The binder covers a largely helical face of a CdiI immunity protein domain-containing protein from Oceanospirillales. This surface and its neighbouring loops mix many acidic side chains with hydrophobic ones.

Target sequence: MIIEEPLGRILDIYCDVNSLDLVNNISENLKGYDEVKLKQQLRDAIENDSISTKSYEIVTGEEYESQEDLKAWFVELWEIIFKTKYSDKL

Starting binder, a nanobody numbered sequentially along its chain: QVQLVETGGGLVQAGGSLRLSCVASGGTFRIYSWGWFRQAPGKERDFVAGITERYGSTYYQDSVKGRFTISRDNAKNTVYLQMNSLKPEDTAVYYCKARASSEDDSYKRYNVWGRGTLVTVSS

Structure prediction before any mutation:
């Protein structure tokens, strides 16, 4: 896996470029996922660029022109998944 | 097509303050997040600050944390950058960016860039 579970699975299922409308379903389908680890992984992707635009495209099919564009998307995705403001503090 | 127009640039002494504004207009669109970027002469365009539309999550380049504040007014399709404690190294053309989609949101988000506004900080 280029991106470790649970985040890699969430991206593959709900963030695929061909079915991006599924993104709205993530927050209601988190049962059975390690939410603590999911938060940590997404925070790491936002703060430390742990997921490159290339790795993201391999998993989702979505092309981003810059890491900054992908970071903006990950902050948006945080709000979609967790329905709360992103903070760099736990 | 959505268009972004920045205002508020100008000449200011080191230690001073400026507030930039950027207004989105043109057609029907939805904005998901805003960003401010800057480009100093002879350098690449660098990220400065970002904010989401939905909950107002903010994030900043380290060099501006504590000095710059991004904010937005969703009702006016406007984003702001309050710049305090300005330094000569903050001199640049500042660009507004929005991540937007057309009226029917399918999560096909695209970038829109403003024309830029010049900020000059003299010593």
């Amino acid at each position: 896996m280029i991106i470790e579970e649970p985040l890699g699975r969430i991206l593959d299922i709900y963030c695929d470029v061909n079915s991006l409308d599924l993104v709205n379903n993530i927050s209601e389908n988190l049962k059975g996922y390690d939410e603590v680890k999911l938060k940590q992984q997404l925070r790491d992707a936002i703060e430390n660029d742990s997921i490159s635009t290339k790795s993201y495209e391999i998993v989702t099919g979505e092309e981003y022109e810059s890491q900054e564009d992908l970071k903006a998307w990950f902050v948006e995705l945080w709000e979609i998944i967790f329905k709360t403001k992103y903070s760099d503090k736990l | 097509q959505v268009q972004l127009v920045e205002t508020g640039g100008g000449l200011v002494q080191a230690g001073g303050s400026l507030r930039l504004s950027c207004v989105a207009s043109g057609g029907t669109f939805r904005i998901y997040s805003w960003g401010w970027f800057r480009q100093a002469p002879g350098k690449e365009r660098d990220f400065v600050a970002g904010i989401t539309e939905r909950y107002g999550s903010t994030y900043y380049q380290d060099s501006v944390k504590g000095r710059f504040t991004i904010s937005r007014d969703n009702a006016k399709n406007t984003v702001y950058l309050q710049m305090n404690s300005l330094k000569p190294e903050d001199t640049a053309v500042y660009y507004c960016k929005a991540r937007a989609s057309s009226e029917d949101d399918s999560y096909k988000r695209y970038n829109v860039w403003g024309r830029g506004t010049l900020v000059t900080v003299s010593s």

All structures and binding outcomes here are computed, not measured. Each variant carries one binder mutation and is compared with the template, the best design so far.

## Variant 1: K97R

Assume K97R is introduced in CDR3. Is binding predicted to drop?

Result: Yes, sharply. Lys97 forms a salt bridge with the target's Asp69, whereas the variant yields no reliable model of the complex. Arginine keeps the charge, so its larger, flatter tip may be the problem. Lys97 stays.

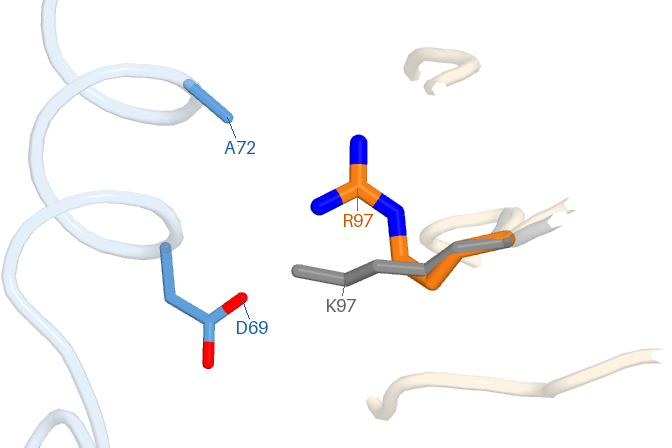
K97R laid onto the template's pose near Asp69 and Ala72, with the old side chain gray, the new one orange and target residues blue. Here and below, any dashes link polar atoms that lie close in one sampled model; some don't hold up in repeat predictions, and the text doesn't count them.

## Variant 2: S33N

Does S33N, in CDR1, hurt predicted binding?

Result: No, it helps. Ser33 packs against and hydrogen-bonds to the target's Glu76, while Asn33 only grazes Ala72. The binder's Arg99 also moves its salt bridge from Glu76 to Asp69. That rearrangement may contribute, but the contacts offer no clear explanation. S33N joins the template.

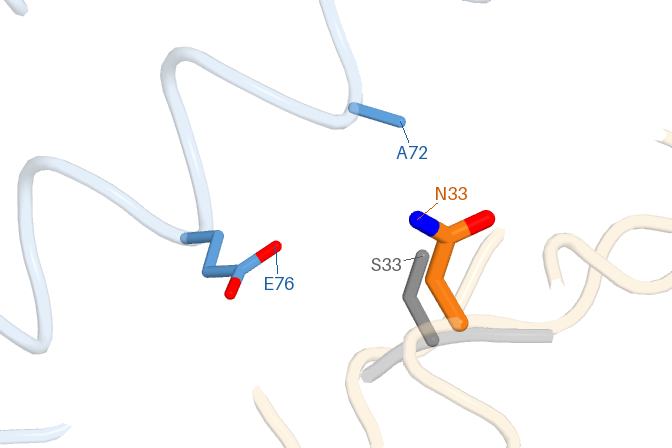
S33N with the target's Ala72 and Glu76.

## Variant 3: N111D

In CDR3, does N111D help or hurt?

Result: It hurts predicted binding. Asn111 hydrogen-bonds to the target's Asp69, and aspartate puts a like charge beside that residue, probably repelling it. The binder also loses the Arg99 salt bridge to Asp69 and the packing of Phe37 on Glu68. Asn111 stays.

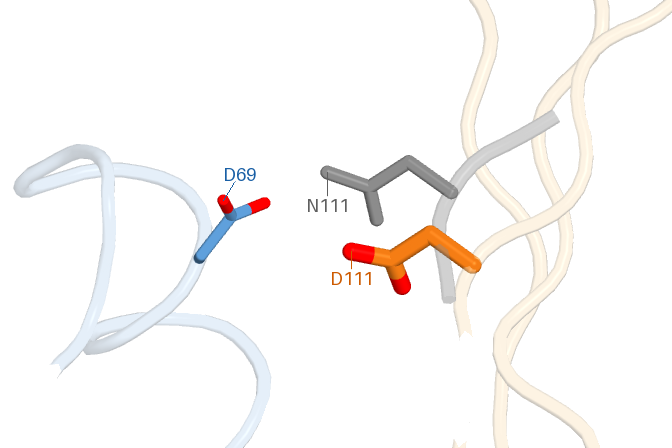
N111D with the target's Asp69.

## Variant 4: T58I

For T58I, in CDR2, which way does predicted binding move?

Result: Downward. Threonine and isoleucine both merely brush the target's Tyr86, so the local contacts do not explain the decline. The binder's Arg99 loses its salt bridge to Asp69, which hints at an indirect effect. Thr58 is kept.

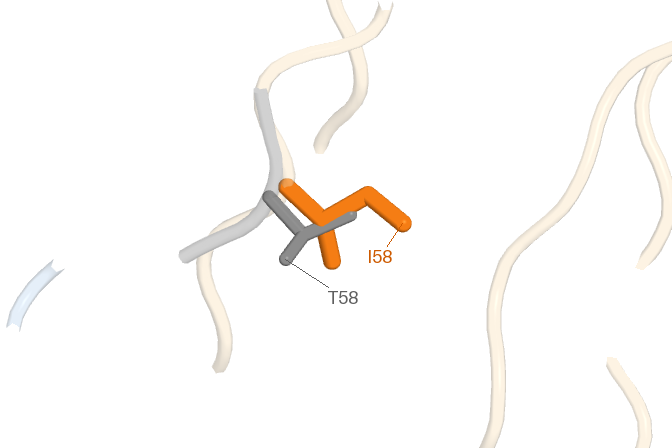
T58I, with no target residue near enough to be drawn.

## Variant 5: T52Y

Does T52Y, in CDR2, make a better or a worse binder?

Result: A far worse one, by prediction. Thr52 packs against the target's Val75 and Glu79 and hydrogen-bonds to Glu79. With tyrosine, the binder cannot be placed with confidence. The ring is probably too large for a site fitted to threonine, and the mutation is dropped.

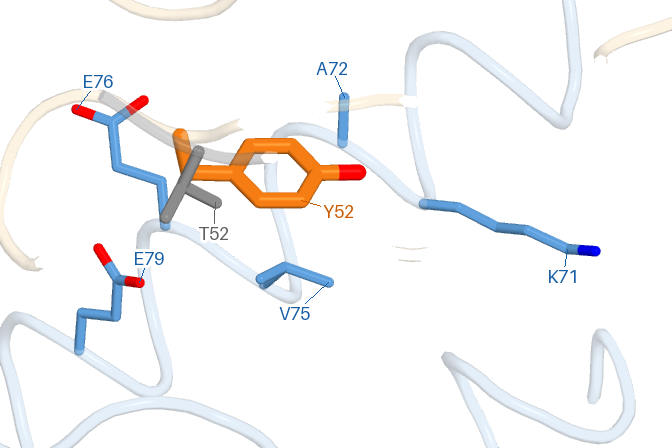
T52Y with the target's Lys71, Ala72, Val75, Glu76 and Glu79.

## Variant 6: Y59W

Suppose Y59W is introduced in CDR2. Is binding expected to fall?

Result: No, it is expected to rise greatly. Both side chains rest on the target's Lys71, Ala72 and Val75. The partners are unchanged, but tryptophan's broader ring plausibly covers more of this patch, including the nonpolar stem of the lysine. Y59W is carried forward.

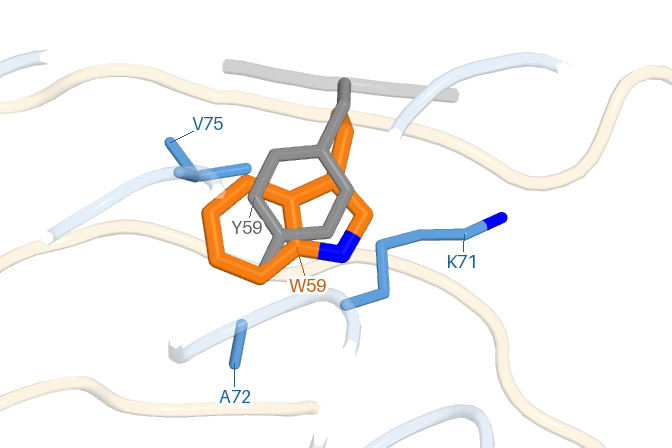
Y59W with the target's Lys71, Ala72 and Val75.

## Variant 7: R99K

Does R99K, in CDR3, harm the binder?

Result: No, predicted binding is essentially unchanged. In this template Arg99 only skims the target's Tyr64 and Asp69. Lys99 forms a salt bridge with Asp69, and the binder's Tyr32 gains packing on Glu76, yet there is no net benefit. The template keeps Arg99.

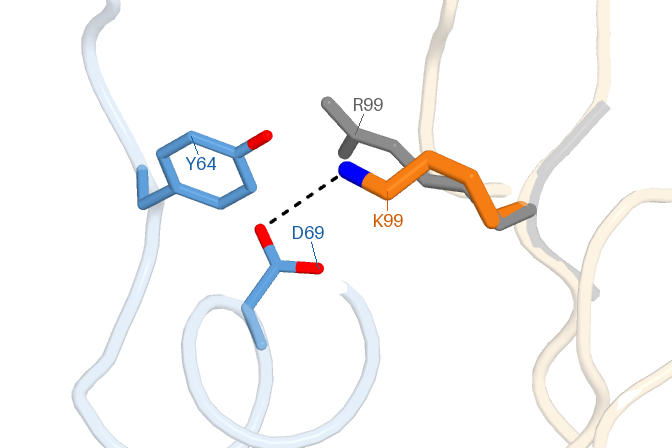
R99K with the target's Tyr64 and Asp69.

## Variant 8: R99M

At the same position, does R99M help or hurt?

Result: Neither, according to the prediction. Methionine replaces arginine's glancing contacts with packing on the target's Asp69, while the binder's Tyr32 and Arg109 gain packing on Glu76 and Trp73, respectively. A positive charge at position 99 seems dispensable. The template is unchanged.

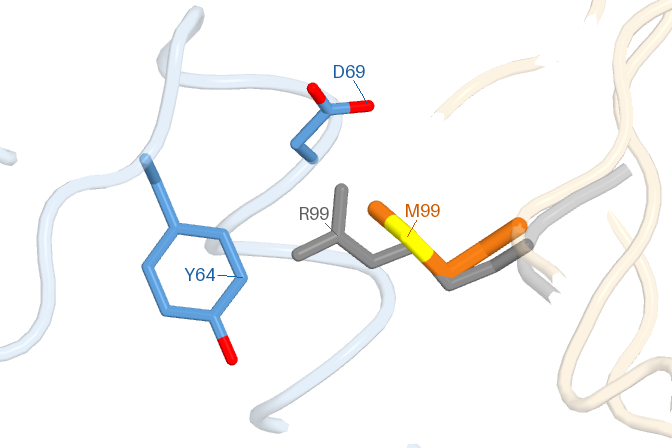
R99M with the target's Tyr64 and Asp69.

## Variant 9: Y55P

For Y55P, in CDR2, what is the direction of any change in predicted binding?

Result: Steeply downward. Tyr55 lies against the target's Glu79, Lys83, Thr84 and Lys85, and its backbone hydrogen-bonds to Glu79. The proline variant has no dependable bound pose. Proline lacks both the aromatic ring and a backbone NH, and may distort the loop; any of these could matter. Tyr55 stays.

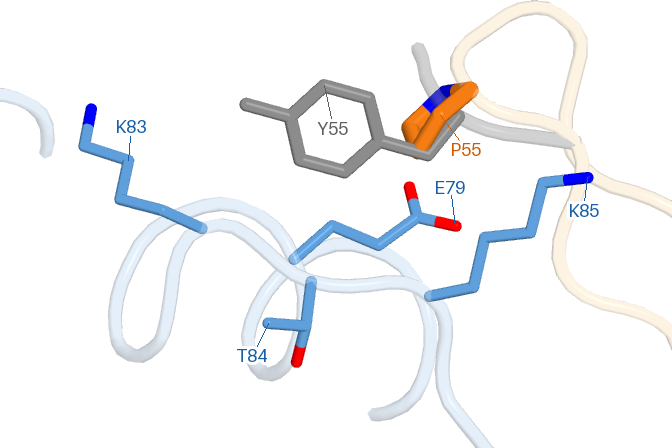
Y55P with the target's Glu79, Lys83, Thr84 and Lys85.

## Variant 10: Y107I

Is the binder better or worse with Y107I in CDR3?

Result: Neither; predicted binding stays comparable. Tyr107 packs against the target's Leu20 and Asp21, while isoleucine makes no lasting contact. This packing apparently contributes little. The mutation is not adopted.

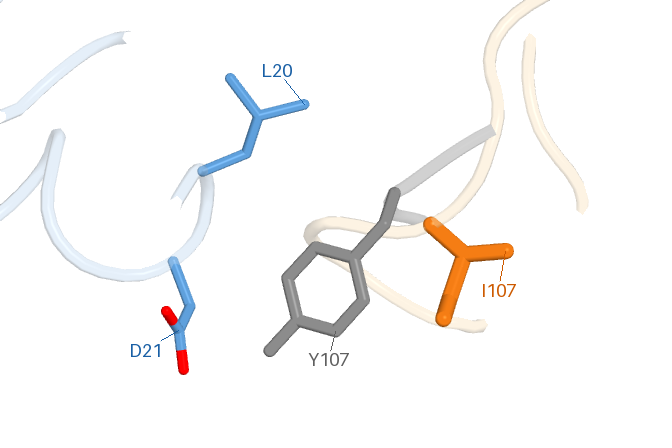
Y107I with the target's Leu20 and Asp21.

## Variant 11: Y32L

Assume Y32L is introduced in CDR1. Is binding predicted to drop?

Result: No, it is predicted to rise. Either residue makes only slight contact with the target's Glu76, and the differences lie elsewhere. The binder's Asn33 gains a hydrogen bond to Glu76, its Tyr107 gains one to Asn24, and its Arg109 switches salt-bridge partner from Glu76 to Glu62. The smaller leucine may let nearby loops settle differently. Y32L joins the template.

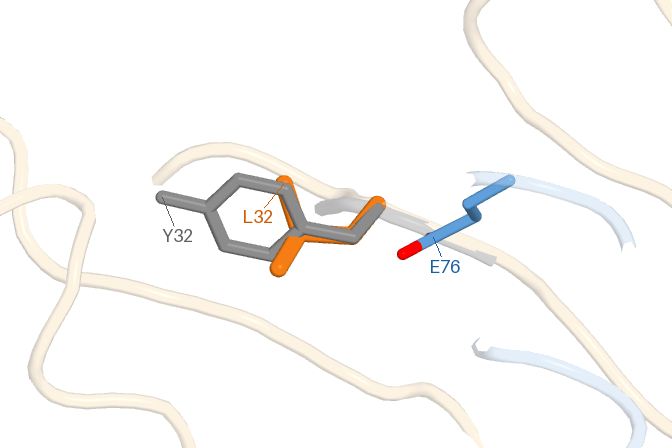
Y32L with the target's Glu76.

## Variant 12: T52N

Does T52N, in CDR2, hurt predicted binding?

Result: Yes, severely. Threonine's packing on the target's Val75 and Glu79, and its hydrogen bond to Glu79, give way to a complex that cannot be modelled confidently. Asparagine is polar and much smaller than tyrosine, yet fares badly too, suggesting that threonine's particular branched shape matters. Thr52 stays.

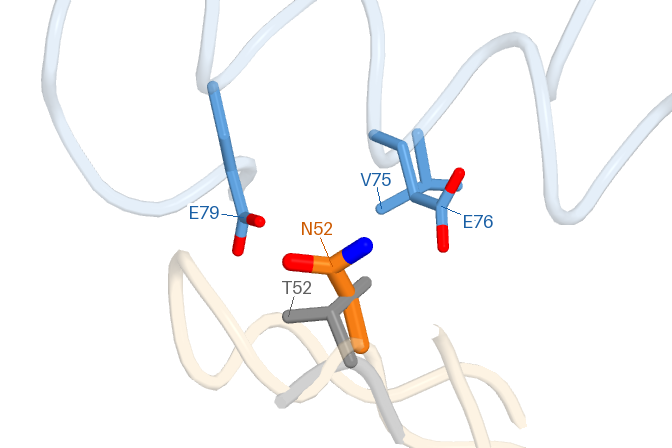
T52N laid onto the template's pose, with the target's Val75, Glu76 and Glu79.

## Variant 13: Y107R

Does Y107R, in CDR3, help or hurt?

Result: Neither; modelled binding holds level. Tyr107 packs on the target's Leu20 and Asp21 and hydrogen-bonds to Asn24. Arginine retains the Leu20 contact and bonds to the Asn18 backbone instead. The binder also gains an Arg99 salt bridge to Glu62 and Arg109 packing on Leu20, but the exchange appears even. Tyr107 is kept.

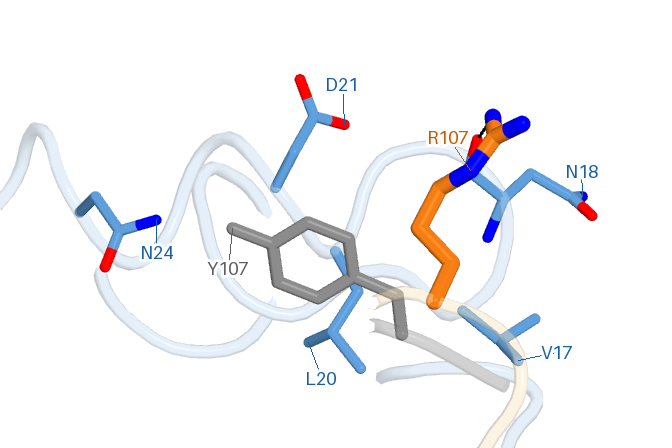
Y107R with target residues including Asn18, Leu20, Asp21 and Asn24.

## Variant 14: R109Y

For R109Y, in CDR3, which way does predicted binding shift?

Result: Sharply downward. Arg109 forms a salt bridge with the target's Glu62 and packs on Trp73, whereas tyrosine holds no stable contact. Arginine likely suits this site because it offers both a charge for the acid and a flat group for the ring. Arg109 stays.

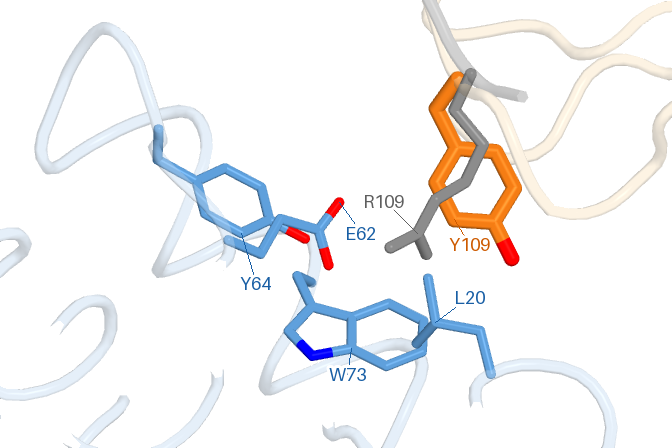
R109Y with the target's Leu20, Glu62, Tyr64 and Trp73.

## Variant 15: W59Y

Does W59Y, restoring the original CDR2 residue, make a better or a worse binder?

Result: A worse one, by prediction. Tyrosine meets the same Lys71, Ala72 and Val75 on the target, but the binder's Arg109 loses its packing on Trp73. The larger ring is thus favored in two different templates, and Trp59 remains.

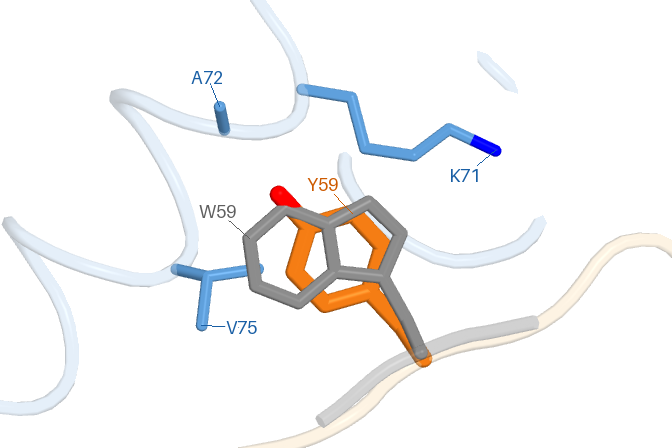
W59Y with the target's Lys71, Ala72 and Val75.

## Variant 16: Y107H

Suppose Y107H is introduced in CDR3. Is binding expected to fall?

Result: No, it is expected to stay level. Histidine keeps tyrosine's packing on the target's Leu20, gives up the Asn24 bond, and hydrogen-bonds to the backbone of Leu20 and Asp21. Again the binder's Arg99 pairs with Glu62 and its Arg109 reaches Leu20. Position 107 seems tolerant of varied chemistry, and the template stands.

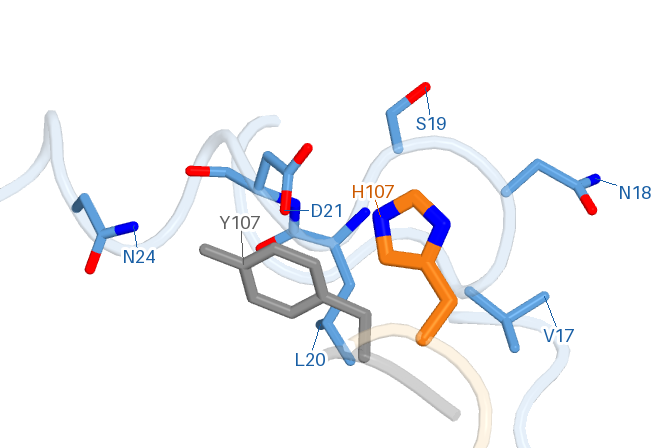
Y107H with target residues including Leu20, Asp21 and Asn24.

## Variant 17: R99W

Does R99W, in CDR3, hurt predicted binding?

Result: Yes, it does. Arg99 only grazes the target's Glu62 and Tyr64, while tryptophan hydrogen-bonds to Asp69 and packs on Asp69 and Ala72. However, the binder's Arg109 trades Glu62 for Glu76, its Arg54 loses packing on Ile80, and its Tyr107 loses packing on Asp21. Since lysine and methionine are tolerated in an earlier template, rigid bulk is the likely cause. Arg99 stays.

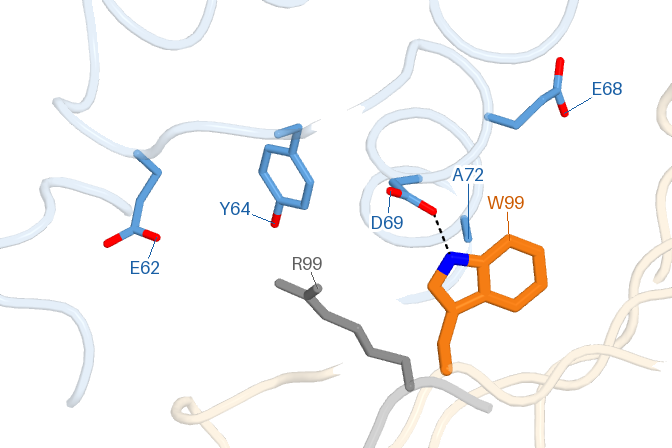
R99W with the target's Glu62, Tyr64, Glu68, Asp69 and Ala72.

## What the target wants

The best design combines Y32L, S33N and Y59W. It is predicted to bind far better than the starting nanobody, and its interface is modelled with confidence.

Final sequence: QVQLVETGGGLVQAGGSLRLSCVASGGTFRILNWGWFRQAPGKERDFVAGITERYGSTWYQDSVKGRFTISRDNAKNTVYLQMNSLKPEDTAVYYCKARASSEDDSYKRYNVWGRGTLVTVSS

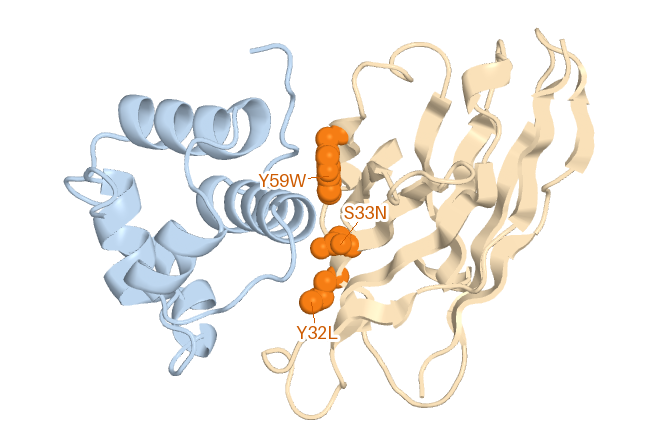
The final complex, with the target pale blue, the binder pale orange and the side chains that differ from the start as orange spheres.

In the binder's CDR2, the predictions favor a broad tryptophan at 59 over the target's Lys71, Ala72 and Val75. They also favor compact Thr52 and aromatic Tyr55 around the target's Glu79, which the binder's Ser57, never varied, hydrogen-bonds as well.

In CDR3, they favor positive or neutral polar partners for the target's acids: Lys97 and Asn111 for Asp69, and Arg109 for Glu62 and the nearby Trp73. In CDR1, they prefer Leu32 and Asn33, with the latter bonding to the target's Glu76. Binder position 107 accepts every replacement tried, and position 99 accepts long, flexible side chains.

The predictions argue against a negative charge beside the target's Asp69 and, in the binder, against tyrosine or asparagine at 52, proline at 55, isoleucine at 58, arginine at 97, tryptophan at 99 and tyrosine at 109.